The target was VapC, a bacterial ribonuclease of a family best known as the toxins of toxin-antitoxin systems. Its site consisted of a strand near the C-terminus, the neighbouring N-terminus and the surrounding loops.

Target sequence: MLIDTDVLIWHLRGNARAEGVIERGATKAISVVTYMEIAQGLRNKEEARRWQSLLANFDISVLQIEERVSSKAMFWMDEFALSHGLEIPDALIAATAETHGLVLLTGNSSDYRFLPGLTIKPFKP

The binder was a nanobody, which started as: QVQLVESGGGLVQAGGSLRLSCAASGFTFSYYSMYWYRQAPGKEREWVAAIGAGGDGIEYADSVKGRFTISRDNAKNTVYLQMNSLKPEDTAVYYCYVFYGSDYWGQGTQVTVSA

This is the structural model for those sequences.
């Protein structure tokens, strides 16, 4: 399962449903784009420590933007930027999920559902 | 023209099992993720399960995880939902769903679980 940025933000803000999803069970992954979005939004060193502890404690893998990922994202930008307002971070996150055969967990399903080959699990905070 | 046709609903006692089927046509079924949703009376339609085009990428709503199993047969253009250990709260109309340029829903199949 690939975890979208918004779900991790909910967890860092103490949301119980995000805690339940992230703390339970199986192997979890994030895109390096999500990693950078979280890092950019950290407000202080205590949040930075919580972020690193979250990644370590729950076996969250960080998936890099490999050539397959960037190529898929570029194709989707050509197809969907004008028609659906697809933004670069979302394209790269979704392409990471699709190229790895992972389900994307997101609270923003409408931003992604038009992408062919992507499988979505909705998150309700 | 995309068509999704659900079948296999019915009345069952709590603890029982049902298997839903969704026959798909009008698009290249094997290229698309398939979804089950359900809607109980007076409630919003809720996501139940998802399966990726190749039969991987499987996820469930927390309320059904461990009891329901989604599967697909790309040779038959069919997605299935095996529902075990049914509870009265599983009572709903179950819908098959795909996004293929637009949202497409089946007509739904009623599942009723009696105490």
């Amino acid at each position: 399962m690939l975890i979208d940025t918004d779900v991790l933000i909910w967890h860092l803000r103490g949301n119980a449903r995000a805690e339940g999803v992230i703390e339970r069970g199986a192997t979890k992954a994030i895109s390096v784009v999500t990693y950078m979005e979280i890092a950019q939004g950290l407000r202080n060193k205590e949040e930075a420590r919580r972020w690193q502890s979250l990644l370590a404690n729950f076996d969250i893998s960080v998936l890099q933007i490999e050539e397959r990922v960037s190529s898929k994202a570029m194709f989707w930008m050509d197809e969907f930027a004008l028609s659906h307002g697809l933004e670069i971070p979302d394209a790269l996150i979704a392409a990471t999920a699709e190229t790895h055969g992972l389900v994307l967990l997101t609270g923003n399903s409408s931003d992604y559902r038009f992408l062919p080959g992507l499988t979505i699990k909705p998150f309700k905070p | 023209q995309v068509q999704l046709v659900e079948s296999g609903g019915g009345l069952v006692q709590a603890g029982g099992s049902l298997r839903l089927s969704c026959a798909a046509s009008g698009f290249t079924f094997s290229y698309y993720s398939m979804y089950w949703y359900r809607q109980a009376p007076g409630k919003e339609r809720e996501w139940v399960a998802a399966i990726g085009a190749g039969g991987d990428g499987i996820e469930y709503a927390d309320s059904v995880k461990g009891r329901f199993t989604i599967s697909r047969d790309n040779a038959k253009n069919t997605v299935y939902l095996q529902m075990n250990s049914l509870k009265p709260e599983d009572t709903a109309v179950y819908y098959c769903y795909v996004f293929y340029g637009s949202d497409y829903w089946g007509q739904g199949t009623q599942v009723t679980v009696s105490a």

Residues are numbered sequentially along each chain, not by an antibody scheme. However plausible, the structures and binding effects described here were all predicted, never measured.

The first round made Y31K in the nanobody's CDR1, where Tyr31 only grazed the target's Gly117. Computed binding went up, and the variant became the incumbent, the best design so far and the base for further edits. Lys31 touched Gly117 just as lightly, while binder Tyr35 lost a hydrogen bond to the backbone of target Leu118, so the contacts did not explain the gain.

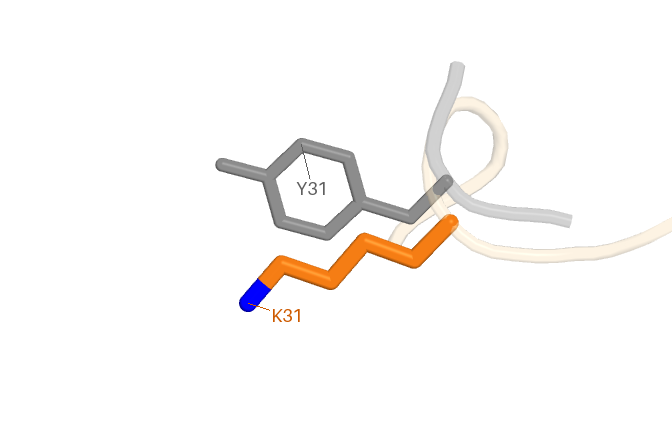
Y31K, with no target residue near enough to draw; close-ups show old side chains in gray, new ones in orange and target residues in blue. Dashes in these pictures mark polar contacts in a single prediction; some don't hold up in repeat predictions, and the text doesn't count them.

Next came E59W in CDR2. Glu59 lay against target Val103 and Lys121 and formed a salt bridge with the lysine. The edit was predicted to be very harmful, and no reliable pose emerged. Both the lost charge and the bulk of the indole were possible causes.

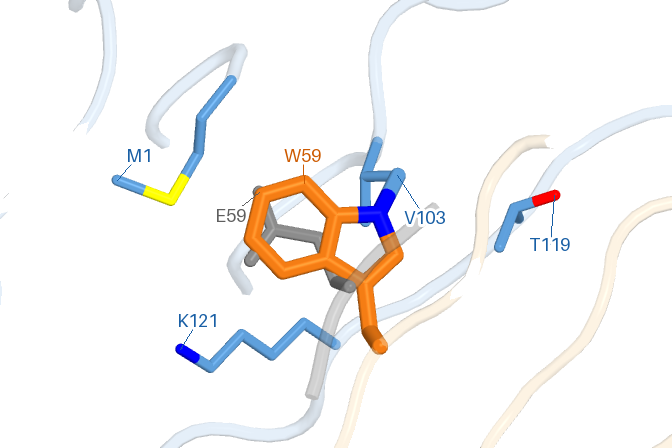
E59W, with target Met1, Val103, Thr119 and Lys121.

E59R gave the same glutamate's place beside target Val103 and Lys121 to an arginine. Computed binding went down sharply. The complex could not be modelled with confidence, but a long, positive side chain would plausibly sit badly next to a lysine.

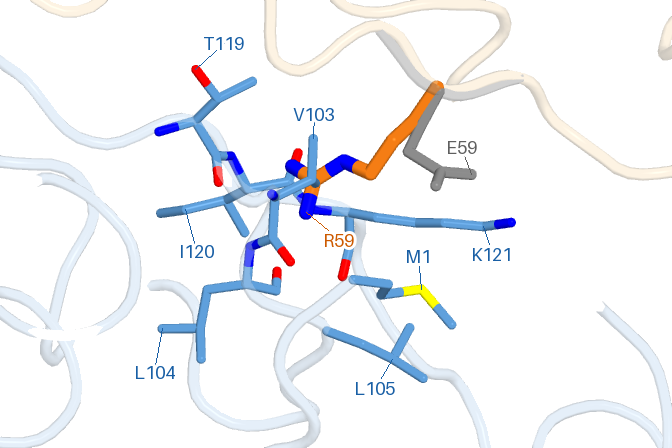
E59R laid onto the incumbent's pose, with target residues including Met1, Val103 and Lys121.

Round four tried F99Y in CDR3, where Phe99 rested on target Arg113 and Phe114. This was expected to enhance affinity and was carried forward. Tyr99 kept the same partners. Its hydroxyl may have suited a partly exposed spot while the ring preserved the packing, though no new hydrogen bond appeared.

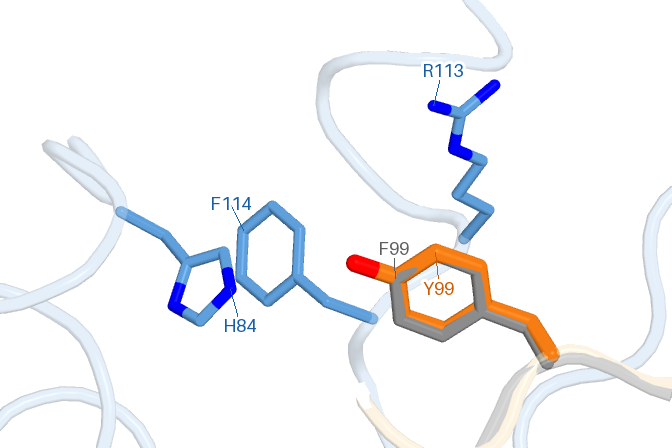
F99Y, with target His84, Arg113 and Phe114.

E59F put a phenyl ring where Glu59 met target Val103 and paired with Lys121. A large drop in predicted affinity followed, with no trustworthy pose. A hydrophobic ring can be a good neighbour for valine, but here that apparently did not make up for replacing the smaller, flexible acid.

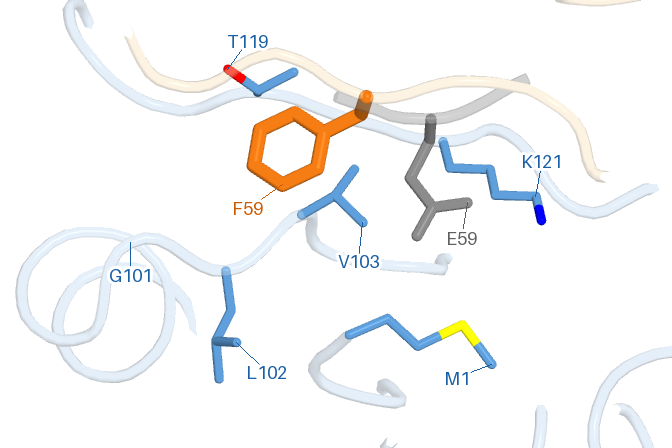
E59F, with target residues including Met1, Val103 and Lys121.

Round six combined E59Y/D103E. Binder Glu59 contacted target Val103 and Lys121, while binder Asp103, in CDR3, formed a salt bridge with target Arg113. The pair was predicted to be very harmful and left the binding mode uncertain. The earlier aromatics made Tyr59 the natural suspect, but the effect of lengthening Asp103 could not be separated out.

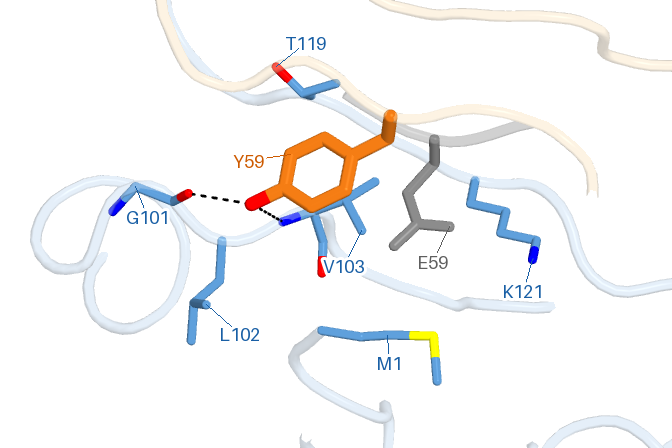
E59Y, with target residues including Val103, Thr119 and Lys121.

Y99W enlarged the ring that lay on target Arg113 and Phe114. Computed binding went down a long way. Trp99 still met both residues, so the contacts offered no clear explanation; perhaps the surface accommodated a single ring more comfortably than a fused pair.

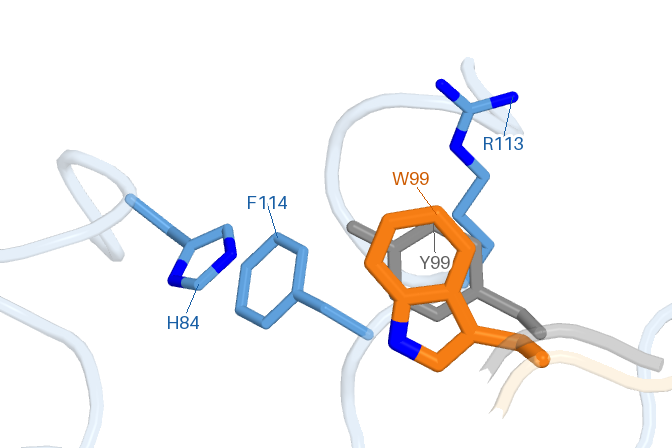
Y99W, with target His84, Arg113 and Phe114.

Round eight made Y35L in CDR1. Tyr35 leaned on target Ile120 and hydrogen-bonded to its backbone. The edit was expected to reduce affinity greatly, and the nanobody could not be placed reliably. Leucine is hydrophobic but shorter and has no hydroxyl, so it probably could not hold the strand as tyrosine had.

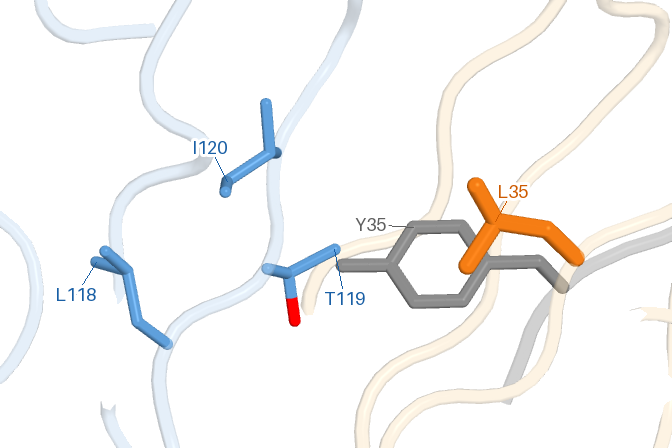
Y35L, with target Leu118, Thr119 and Ile120.

Y97R changed a CDR3 tyrosine that only brushed target Arg113. It was predicted to be strongly harmful, leaving no dependable structure to inspect. Repulsion between the two arginines was one possibility; another was that Tyr97 supported the nanobody's own binding surface.

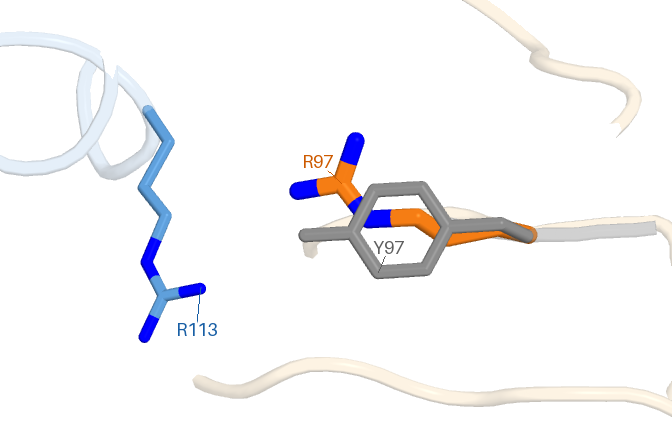
Y97R, with target Arg113.

Round ten made A53P/G57A in CDR2. Ala53 had no consistent contact with the target, and Gly57 skimmed target Gly101, Val103 and Thr119. Computed binding went up by a large margin, and both edits joined the incumbent. Pro53 now sat against target Gly117, and Ala57 against target Leu102. The binder's framework Trp47 gained a hydrogen bond to the backbone of target Ile120, while binder Glu59 picked up target Met1 and gave up both its packing and its salt bridge with Lys121.

Both edits restrict backbone freedom, so they may have steadied the loop as well as adding contact, though neither could be credited alone. The salt bridge was evidently dispensable in this design, which suggested that bulk had contributed to the earlier losses at binder position 59.

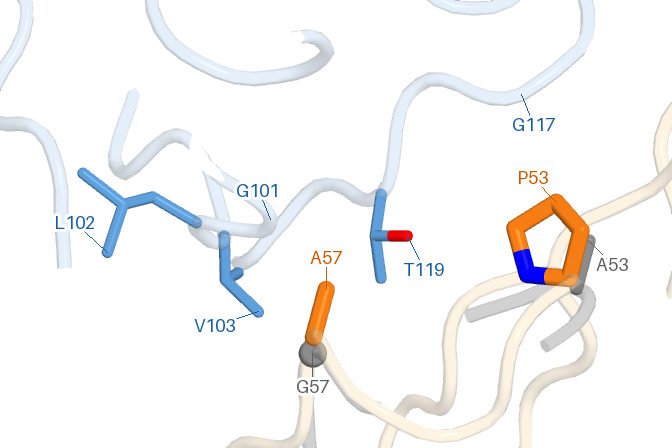
A53P/G57A, with target Gly101, Leu102, Val103, Gly117 and Thr119.

E59R/D103R then reversed two charges, at binder Glu59, now against target Met1 and Val103, and at binder Asp103, still paired with target Arg113. Predicted affinity fell steeply, and no convincing pose was found. An arginine facing Arg113 would probably be repelled, but E59R had already been damaging alone and might have accounted for the result.

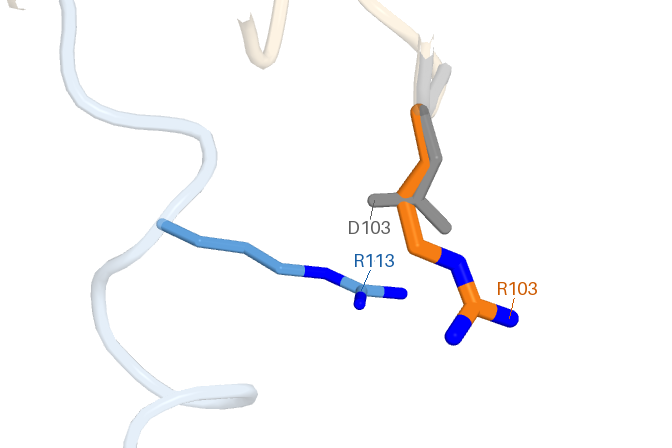
D103R laid onto the incumbent's pose, with target Arg113.

Round twelve tried K31R. By now the backbone of Lys31 was hydrogen-bonded to that of target Gly117. The edit was predicted to be harmless but no real help, so the incumbent kept its lysine. Arg31 made the same bond, as was reasonable for a contact that did not involve the side chain.

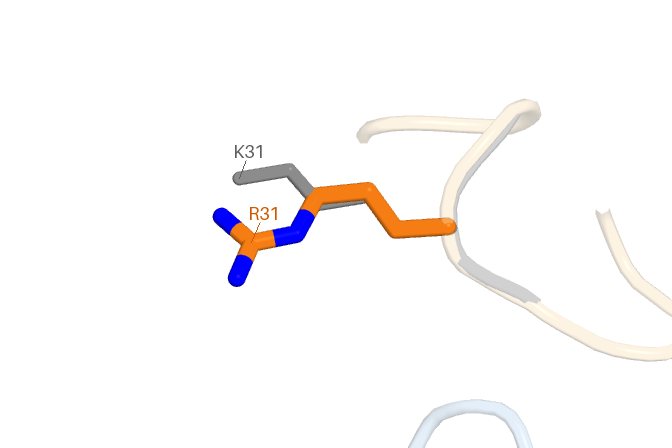
K31R, with no target residue near enough to draw.

G52H added a side chain to a CDR2 glycine that lightly touched target Thr119. Computed binding went down heavily. His52 formed a hydrogen bond to Thr119, and binder Glu59 regained its packing and salt bridge with target Lys121. However, the binder lost the Trp47 bond to target Ile120, the Ala57 contact with Leu102 and the Glu59 contact with Met1. Making room for histidine seemed to undo much of the arrangement gained in round ten.

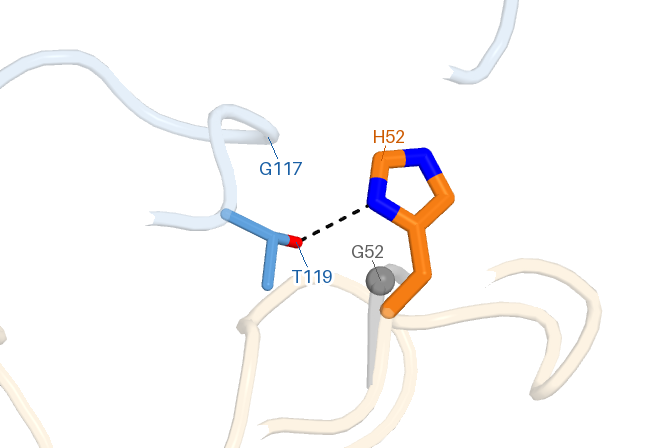
G52H, with target Gly117 and Thr119.

Y35R replaced the tyrosine that packed against target Ile120 and bonded to its backbone. This was expected to reduce affinity severely. Arg35 made only glancing contact with target Arg113 and Ile120, and the hydrogen bonds from binder Ser33 to target Thr119 and from binder Trp47 to Ile120 disappeared. The tyrosine had probably helped to seat its neighbours along the strand.

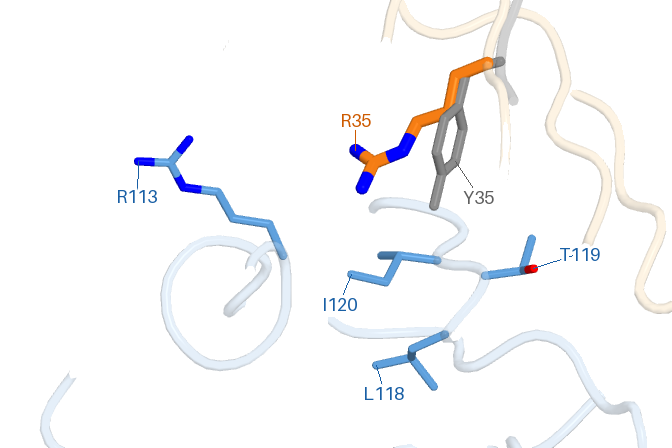
Y35R, with target Arg113, Leu118, Thr119 and Ile120.

Y99T exchanged the ring lying on target Arg113 and Phe114 for a small, branched side chain. Computed binding went down, though less drastically than with tryptophan. Thr99 reached Arg113 but not Phe114, and binder Glu59 lost touch with target Met1. Threonine was probably too short to span both of the ring's partners.

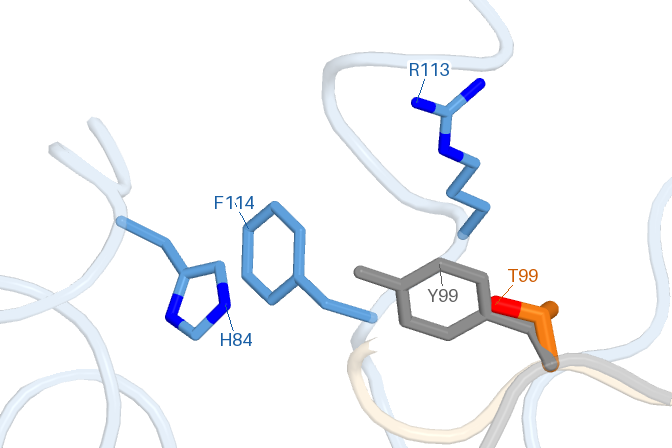
Y99T, with target His84, Arg113 and Phe114.

Y35W offered a different aromatic in place of Tyr35, with its packing and backbone hydrogen bond at target Ile120. The edit was predicted to be very harmful. Trp35 kept both interactions and added contact with target Thr119, but binder Trp47 lost its bond to Ile120 and binder Glu59 left target Met1. The larger ring may have kept its own contacts at its neighbours' expense.

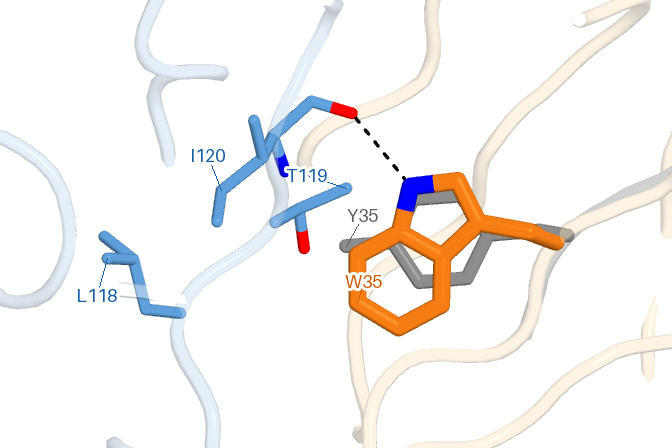
Y35W, with target Leu118, Thr119 and Ile120.

The best design was therefore the incumbent from round ten, carrying Y31K/A53P/G57A/F99Y. Its computed binding was far better than that of the starting nanobody, and its interface was modelled with confidence.

Final sequence: QVQLVESGGGLVQAGGSLRLSCAASGFTFSKYSMYWYRQAPGKEREWVAAIGPGGDAIEYADSVKGRFTISRDNAKNTVYLQMNSLKPEDTAVYYCYVYYGSDYWGQGTQVTVSA

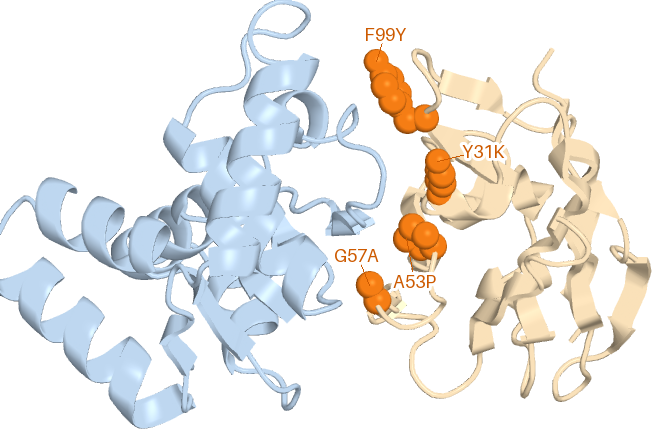
The whole final complex, with the target in pale blue, the binder in pale orange and the side chains that differ from the start as orange spheres.

Overall, the predictions favored a binder that hydrogen-bonded along the target from Gly117 to Lys121, mostly to its backbone. On the binder, the side chains of Ser33, Tyr35 and Trp47 and the backbones of Lys31 and Tyr60 supplied those bonds. Position 35 preferred tyrosine to leucine, arginine or tryptophan, whereas position 31 accepted lysine or arginine. Position 99 did best with a single aromatic ring, especially tyrosine, across target Arg113 and Phe114. Binder Asp62 and Asp103 added salt bridges to target Arg24 and Arg113 respectively, although neither was tested alone.

In CDR2, the predictions favored compact residues, with glycine at 52 and Pro53 together with Ala57, plus glutamate at 59 beside target Met1 and Val103. They argued against aromatics or arginine at 59, against arginine at 97, and against larger side chains that won a local contact while disturbing the hydrogen bonds along the strand.